# Side-chain replacements in a minibinder against bacterial phosphoribosyl-AMP cyclohydrolase

Target sequence: MIKVLFTSAVLGMGIGTASLAGAYEVTHLGGDITEEQVIEAQKAWGEALVNISNTYENDGIEAASELAQLVIDSAYGYEMGPVLFKPTLAAAPQTFRTTPEGALAYFVGHSDEFPNDSGFALNGWQEVTIDNAAIFISGDTAMTVGNVSILDSDGNTTTVDKSWGYQLDDEGELRIVLHHSSLPFTE

Starting binder sequence: DDDDDEEIEEVMRKMERLMRRFKRKAATINRKFPGDPDVRMKLLRMLMQIFMKRIERLLERLQ

The two are predicted to dock like this:
Amino acid sequence: MIKVLFTSAVLGMGIGTASLAGAYEVTHLGGDITEEQVIEAQKAWGEALVNISNTYENDGIEAASELAQLVIDSAYGYEMGPVLFKPTLAAAPQTFRTTPEGALAYFVGHSDEFPNDSGFALNGWQEVTIDNAAIFISGDTAMTVGNVSILDSDGNTTTVDKSWGYQLDDEGELRIVLHHSSLPFTE
Amino acid sequence: DDDDDEEIEEVMRKMERLMRRFKRKAATINRKFPGDPDVRMKLLRMLMQIFMKRIERLLERLQ
Repeated sequence: MIKVLFTSAVLGMGIGTASLAGAYEVTHLGGDITEEQVIEAQKAWGEALVNISNTYENDGIEAASELAQLVIDSAYGYEMGPVLFKPTLAAAPQTFRTTPEGALAYFVGHSDEFPNDSGFALNGWQEVTIDNAAIFISGDTAMTVGNVSILDSDGNTTTVDKSWGYQLDDEGELRIVLHHSSLPFTE
Repeated sequence: DDDDDEEIEEVMRKMERLMRRFKRKAATINRKFPGDPDVRMKLLRMLMQIFMKRIERLLERLQ
């Protein structure tokens, strides 16, 4: 189950604290975006990743690709302009995915334009846990930094450092306009 | 009053745009998976979930 949901429930029931006792900072400089809305957007992203993996397993690449397209179109802000997307597994020289086609290729592969993409979403992901370090909300934008841990079907967990930037759209939904993901530095 | 009327009109315009977008995406799913009714139903359910969330957000503005 997604850890963000438990964290949000604890924060929502906690008296006056924003996170798990100082591990989760919230800055709010005005506007209509709420912390809850940010958490919901993060949770929806994690659920979508798992759904794409399951659709690939059960129904094949064409179905998974169409689902990924629906998710990208609804969750990312590519209709507003280039999304500032640098995913962990994109290899040089195509590391930035500023178009929806580049994002689709990253998530589901099978693209002649992005031949090095194996499809990050096709790896049998079972569960996504999001552990924010900080959330920064100002006006109609929000930004986060934290960890995302993703459990595969073999019981292995991959943990990445992740930054999201959100822009509120004119229908009241948060759209990802920045998505940076990397492995923690090791020597 | 006049501010309320403007808000209702704006929400209605956005609702119409949302419904057109939903119809386009549903048509694409139906066209791409003509022999796969289980896949079509799965994808249409996911599309409907996205659509209903957006409608809910727009309706919250009228409270």

The site on the target, bacterial phosphoribosyl-AMP cyclohydrolase or a domain of it, was largely acidic. A target helix presented Leu67 and Leu70 among Asp59, Glu66 and Asp73, and a nearby turn between strands carried Asp169, Asp170, Glu171 and Glu173. The 63-residue binder met this surface with two helices and their connecting loop.

All structures were predicted, and every binding outcome was computed from them rather than measured. Each round made replacements in the parent, the best binder up to that point.

## The acidic turn and the central leucines

In round 1, L18V scored above the parent and was carried forward. In the binder's first helix, valine lay against target Glu171, as leucine had. Binder Arg17 gained packing against Glu171 and binder Val39 against target Ala63, while binder Arg57 lost packing against target Glu173. The smaller side chain may have let the helix settle more closely.

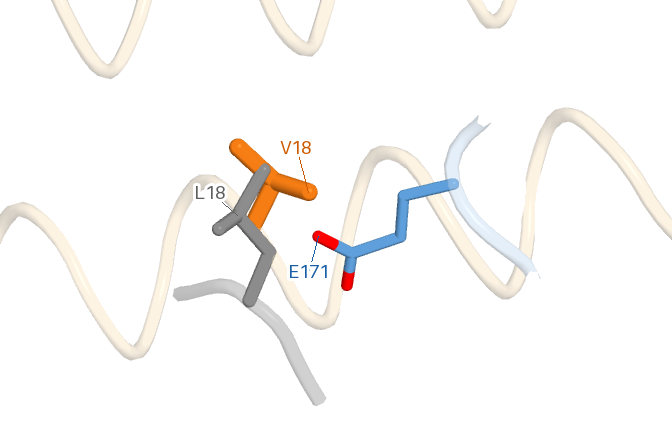
L18V is shown beside target Glu171, with the old side chain gray, the new one orange and the target blue. The close-ups each come from a single predicted structure, whose polar contacts are dashed; only those that persist from model to model count as bonds in the text.

Round 2 combined K42V, L43K and Q49L in the second helix, and computed binding fell sharply. In the parent, Lys42 had formed a salt bridge with target Asp59, Leu43 had rested on target Glu66 and Leu67, and Gln49 had lacked a stable partner. The variant could not be placed reliably, perhaps because it both lost a charge pair and put a charge against a nonpolar patch.

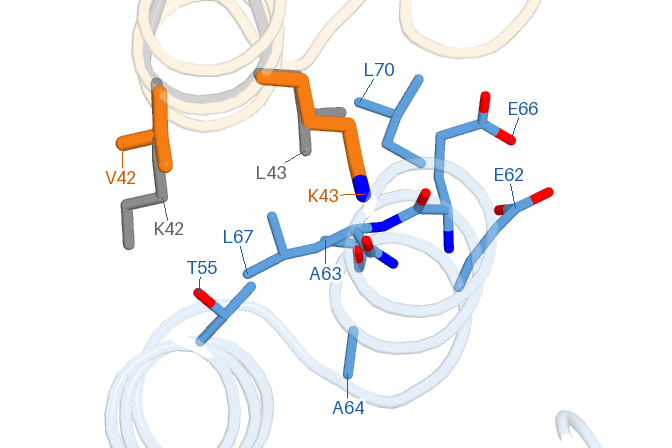
L43K and K42V are overlaid on the parent's pose near target Glu62, Glu66 and Leu67.

The round 3 variant, with L43W, Q49W and I50L, scored far below the parent. It altered both Leu43 and Ile50, a binder residue that had lain against target Leu70 and Ser74, and yielded no dependable complex. Tryptophan may have been too bulky at position 43, although its effect was not isolated.

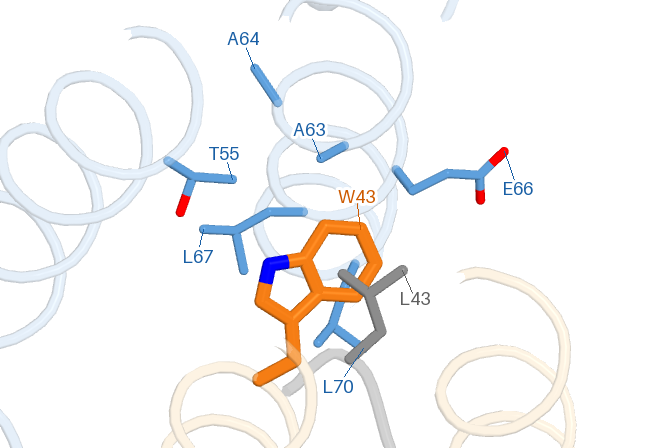
L43W is shown with target Ala63, Glu66, Leu67 and Leu70.

With Q49M, I55Q and E56A in round 4, computed binding went up, and all three were kept. None of these second-helix positions touched the target consistently before or after. Binder Arg54 and Arg57 gained packing against target Glu171 and Glu173, respectively, while binder Ile50 lost contact with target Leu70. Removing a negative charge may have suited the acidic site, but the contacts gave no direct explanation.

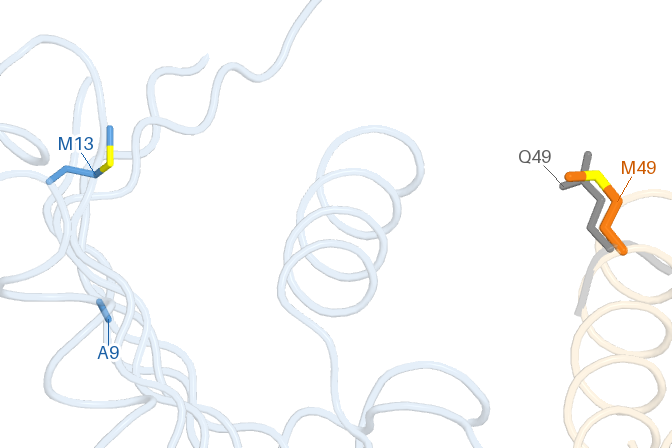
Q49M is shown near target Ala9 and Met13.

## The first-helix arginines and the connecting loop

Round 5 introduced R17K, R21K and V39N, which together were expected to hurt considerably. Binder Arg17 had paired with target Asp170 and Glu171, whereas Lys17 found no regular partner. Position 21 switched its salt bridge from target Glu171 to Glu79, and position 39 kept target Asp59 but lost Ala63. Lysine preserved the charge but may have lacked the reach and hydrogen-bonding geometry of arginine.

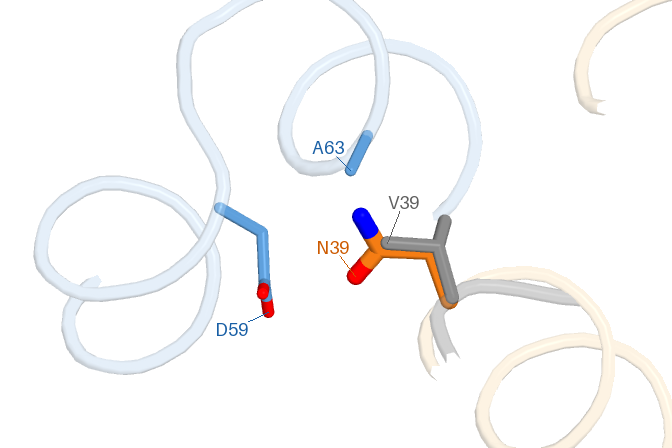
V39N is shown with target Asp59 and Ala63, the parent superimposed on the new pose.

In round 6, D3E, D5E and D36R left computed binding essentially unchanged and were not retained. Binder positions 3 and 5 had no lasting target contact with either side chain. In the loop, Arg36 only grazed target Asp59, apparently adding little over the unengaged aspartate.

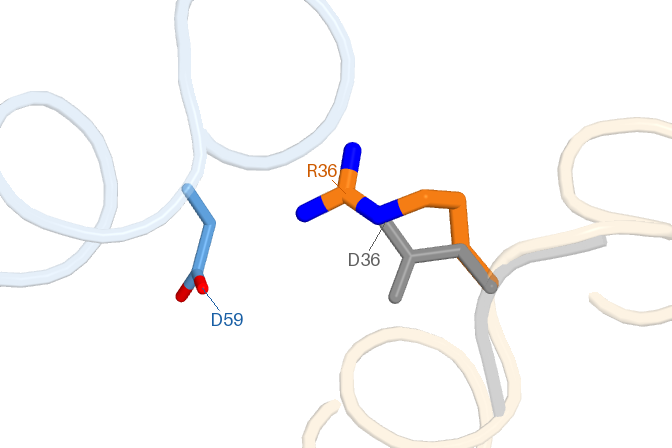
D36R is shown near target Asp59, the parent superimposed on the new pose.

R21M, F33L and V39L, made in round 7, scored far below the parent. The variant, which had no reliable placement, lacked the arginine that had paired with target Glu171. It also reshaped the surface where binder Phe33 had covered target Glu62, Ala63 and Glu66, and binder Val39 had met target Asp59 and Ala63.

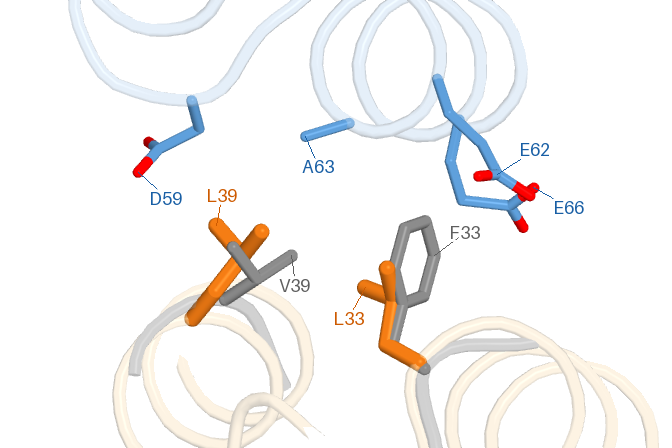
V39L and F33L are overlaid on the parent's pose beside target Asp59, Glu62, Ala63 and Glu66.

Round 8 made R21M alone, and computed binding dropped steeply. The salt bridge to target Glu171 disappeared, and methionine made no stable contact in its place. Binder Arg17 also lost packing against Glu171, and binder Arg54 lost its bonds to target Ser74 and Asp169. Arg21 therefore appeared to anchor a wider polar network, and its loss could have accounted for much of the drop in round 7.

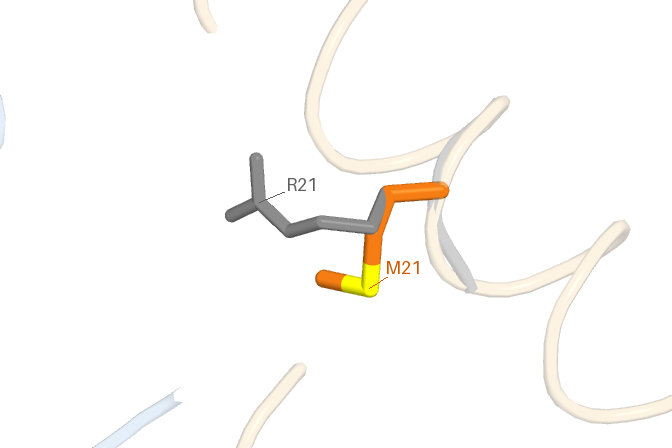
R21M is shown with the parent superimposed on the new pose and no target residue near enough to draw.

## The second helix, from Leu67 to Glu173 of the target

In round 9, I29A, L47K and R54N were expected to hurt greatly. Binder Ile29 and Leu47 had only skimmed the target helix, but Arg54 had paired with target Asp169 and Glu171 and hydrogen-bonded to the backbone of target Ser74. No trustworthy complex emerged. Asparagine was probably too short to reach those partners, and lysine may have been unwelcome beside target Leu70.

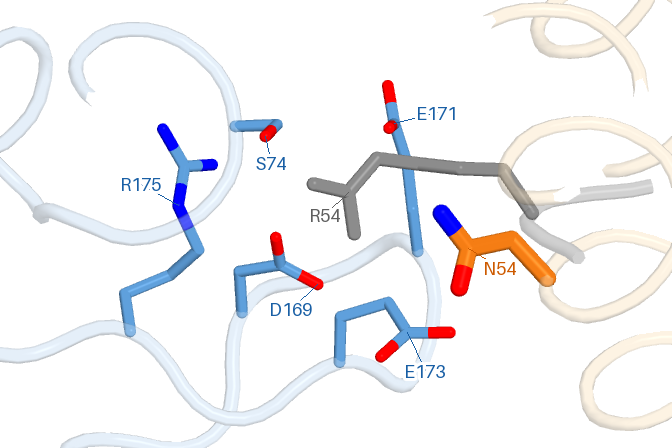
R54N is overlaid on the parent's pose among target Ser74, Asp169, Glu171, Glu173 and Arg175.

Round 10 brought E7L, D36R and M46V, and the variant scored above the parent and succeeded it. Binder position 7 remained unengaged, while the new Arg36 hydrogen-bonded to the backbone of target Asp59. Binder Val46 kept methionine's contact with target Leu67 and added target Met13. These gains may have outweighed the approach of binder Asp38 to the like-charged Asp59. No single replacement could be credited, and D36R had brought no net gain in the round 6 combination.

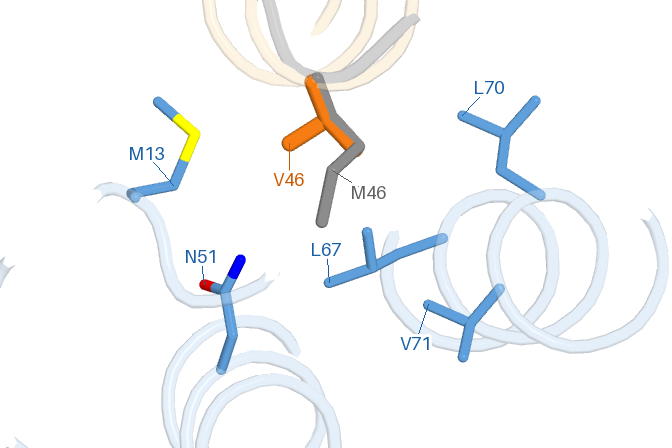
M46V is shown with target Met13, Asn51, Leu67, Leu70 and Val71.

Computed binding went down sharply with F33Y, K53L and R54P in round 11. Binder Lys53 had paired with target Glu40 and Glu173, and Arg54 in this parent had contacted target Ser74 and Glu173. Both charges were removed, and proline probably disturbed the helix. Tyrosine also added a hydroxyl to the ring that had lain on target Glu62, Ala63 and Glu66. The variant's placement was too uncertain to show new contacts.

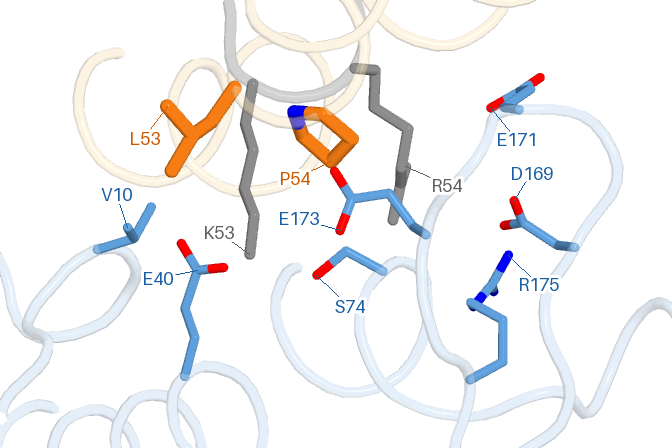
R54P and K53L are overlaid on the parent's pose near target Glu40, Ser74 and Glu173.

V18R, T28L and R54L scored below the parent in round 12. Binder Leu54 still lay against target Glu173 but lacked arginine's hydrogen bond to target Ser74, while position 28 stayed marginal. Binder Arg18 paired with target Glu79 and Glu171, though close to the positive target Arg175. Other salt bridges formed, but binder Arg17 lost its own to target Asp170. The new charge pairs apparently did not compensate for the disruption at the turn.

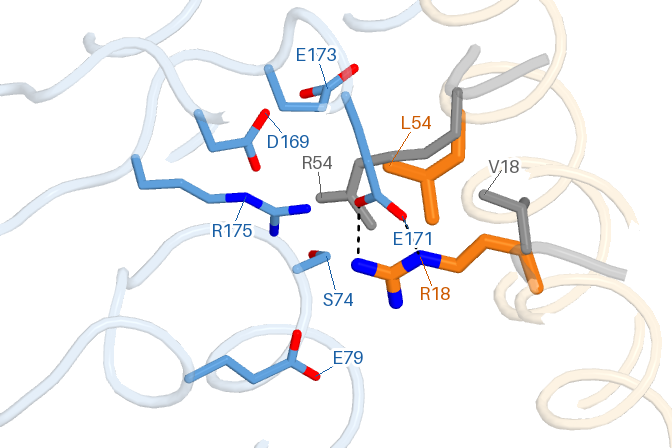
R54L and V18R are shown with target Ser74, Glu79, Glu171, Glu173 and Arg175.

Round 13 combined L43W, V46F and R54H, which lowered computed binding severely. Two large rings replaced the aliphatic side chains that had met target Leu67, and histidine replaced the arginine bonded to target Ser74. Crowding and a lost hydrogen bond were plausible causes, but there was no credible pose to confirm either.

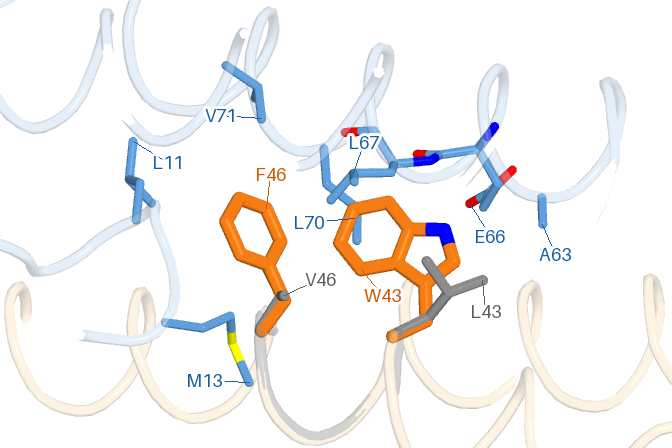
L43W and V46F are overlaid on the parent's pose near target Met13, Glu66, Leu67 and Leu70.

## Target Leu70 and the flanking charges

In round 14, L47A scored about level with the parent and was not kept. Alanine, like leucine, only brushed target Leu70, against which binder Val46 now packed. Bulk at position 47 thus seemed dispensable.

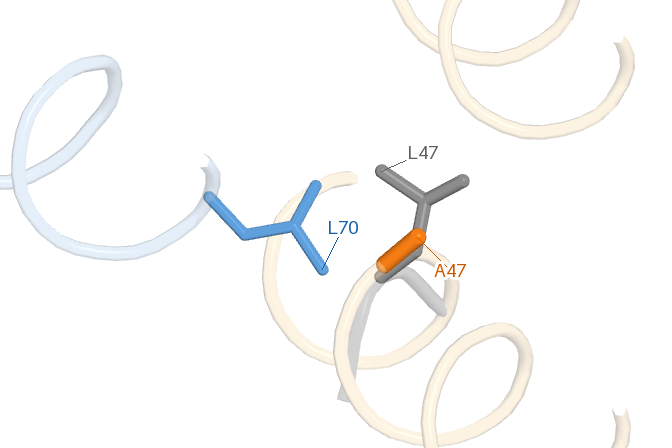
L47A is shown beside target Leu70.

K25N, R45S and R61M made little difference to computed binding in round 15, and the parent stood. Binder position 25 kept target Leu70 but lost its salt bridge to target Asp73, and position 45 lost target Met13. Binder Met61 rested on target Glu171, whereas arginine had only grazed Asp170. These changes were either minor or offset one another.

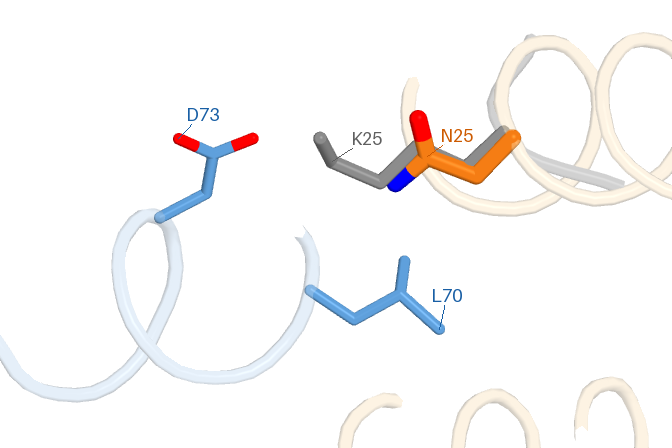
K25N is shown with target Leu70 and Asp73.

Round 16 introduced I29K, D38T and K53Q, and the variant scored far below the parent. Threonine removed a like charge near target Asp59, but glutamine could not keep the salt bridges to target Glu40 and Glu173. Lysine also added a charge where isoleucine had lightly touched target Glu66 and Leu70. No pose was reliable, and the individual effects remained unresolved.

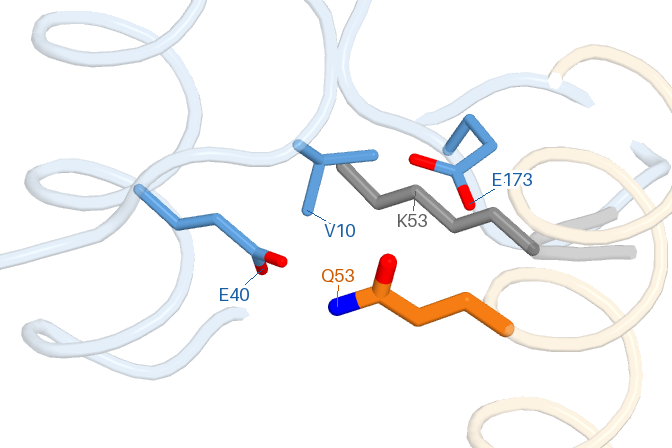
K53Q is overlaid on the parent's pose near target Val10, Glu40 and Glu173.

## The interface as a whole

The best design came from round 10 and scored far above the start. It carried E7L, L18V, D36R, M46V, Q49M, I55Q and E56A.

Its sequence was: DDDDDELIEEVMRKMERVMRRFKRKAATINRKFPGRPDVRMKLLRVLMMIFMKRQARLLERLQ

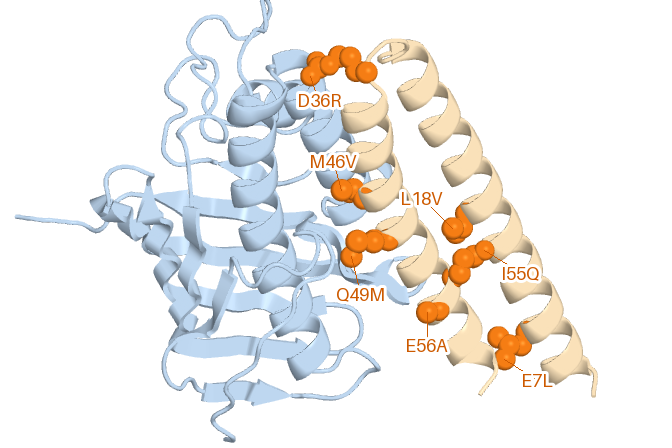
The whole complex is shown with the target pale blue, the binder pale orange and the side chains changed from the start as orange spheres.

The predictions favored long, positive side chains facing the target's acidic turn. The clearest case was binder Arg21 against target Glu171, while support for binder Arg17, Lys53 and Arg54 came only from combined replacements. At the other end, the best design placed its Phe33, Arg36 and Val39 over the target helix from Asp59 to Glu66.

Elsewhere, the predictions favored nonpolar side chains of modest size: binder Val18 against target Glu171, and binder Leu43 and Val46 against target Leu67. In the best design, Met49 also reached target Val10 and Met13, and Ile50 met target Leu11 and Ser74. The predictions disfavored variants that removed or shortened the key positive side chains, added lysine or large rings beside the target's central leucines, or put proline in the second helix.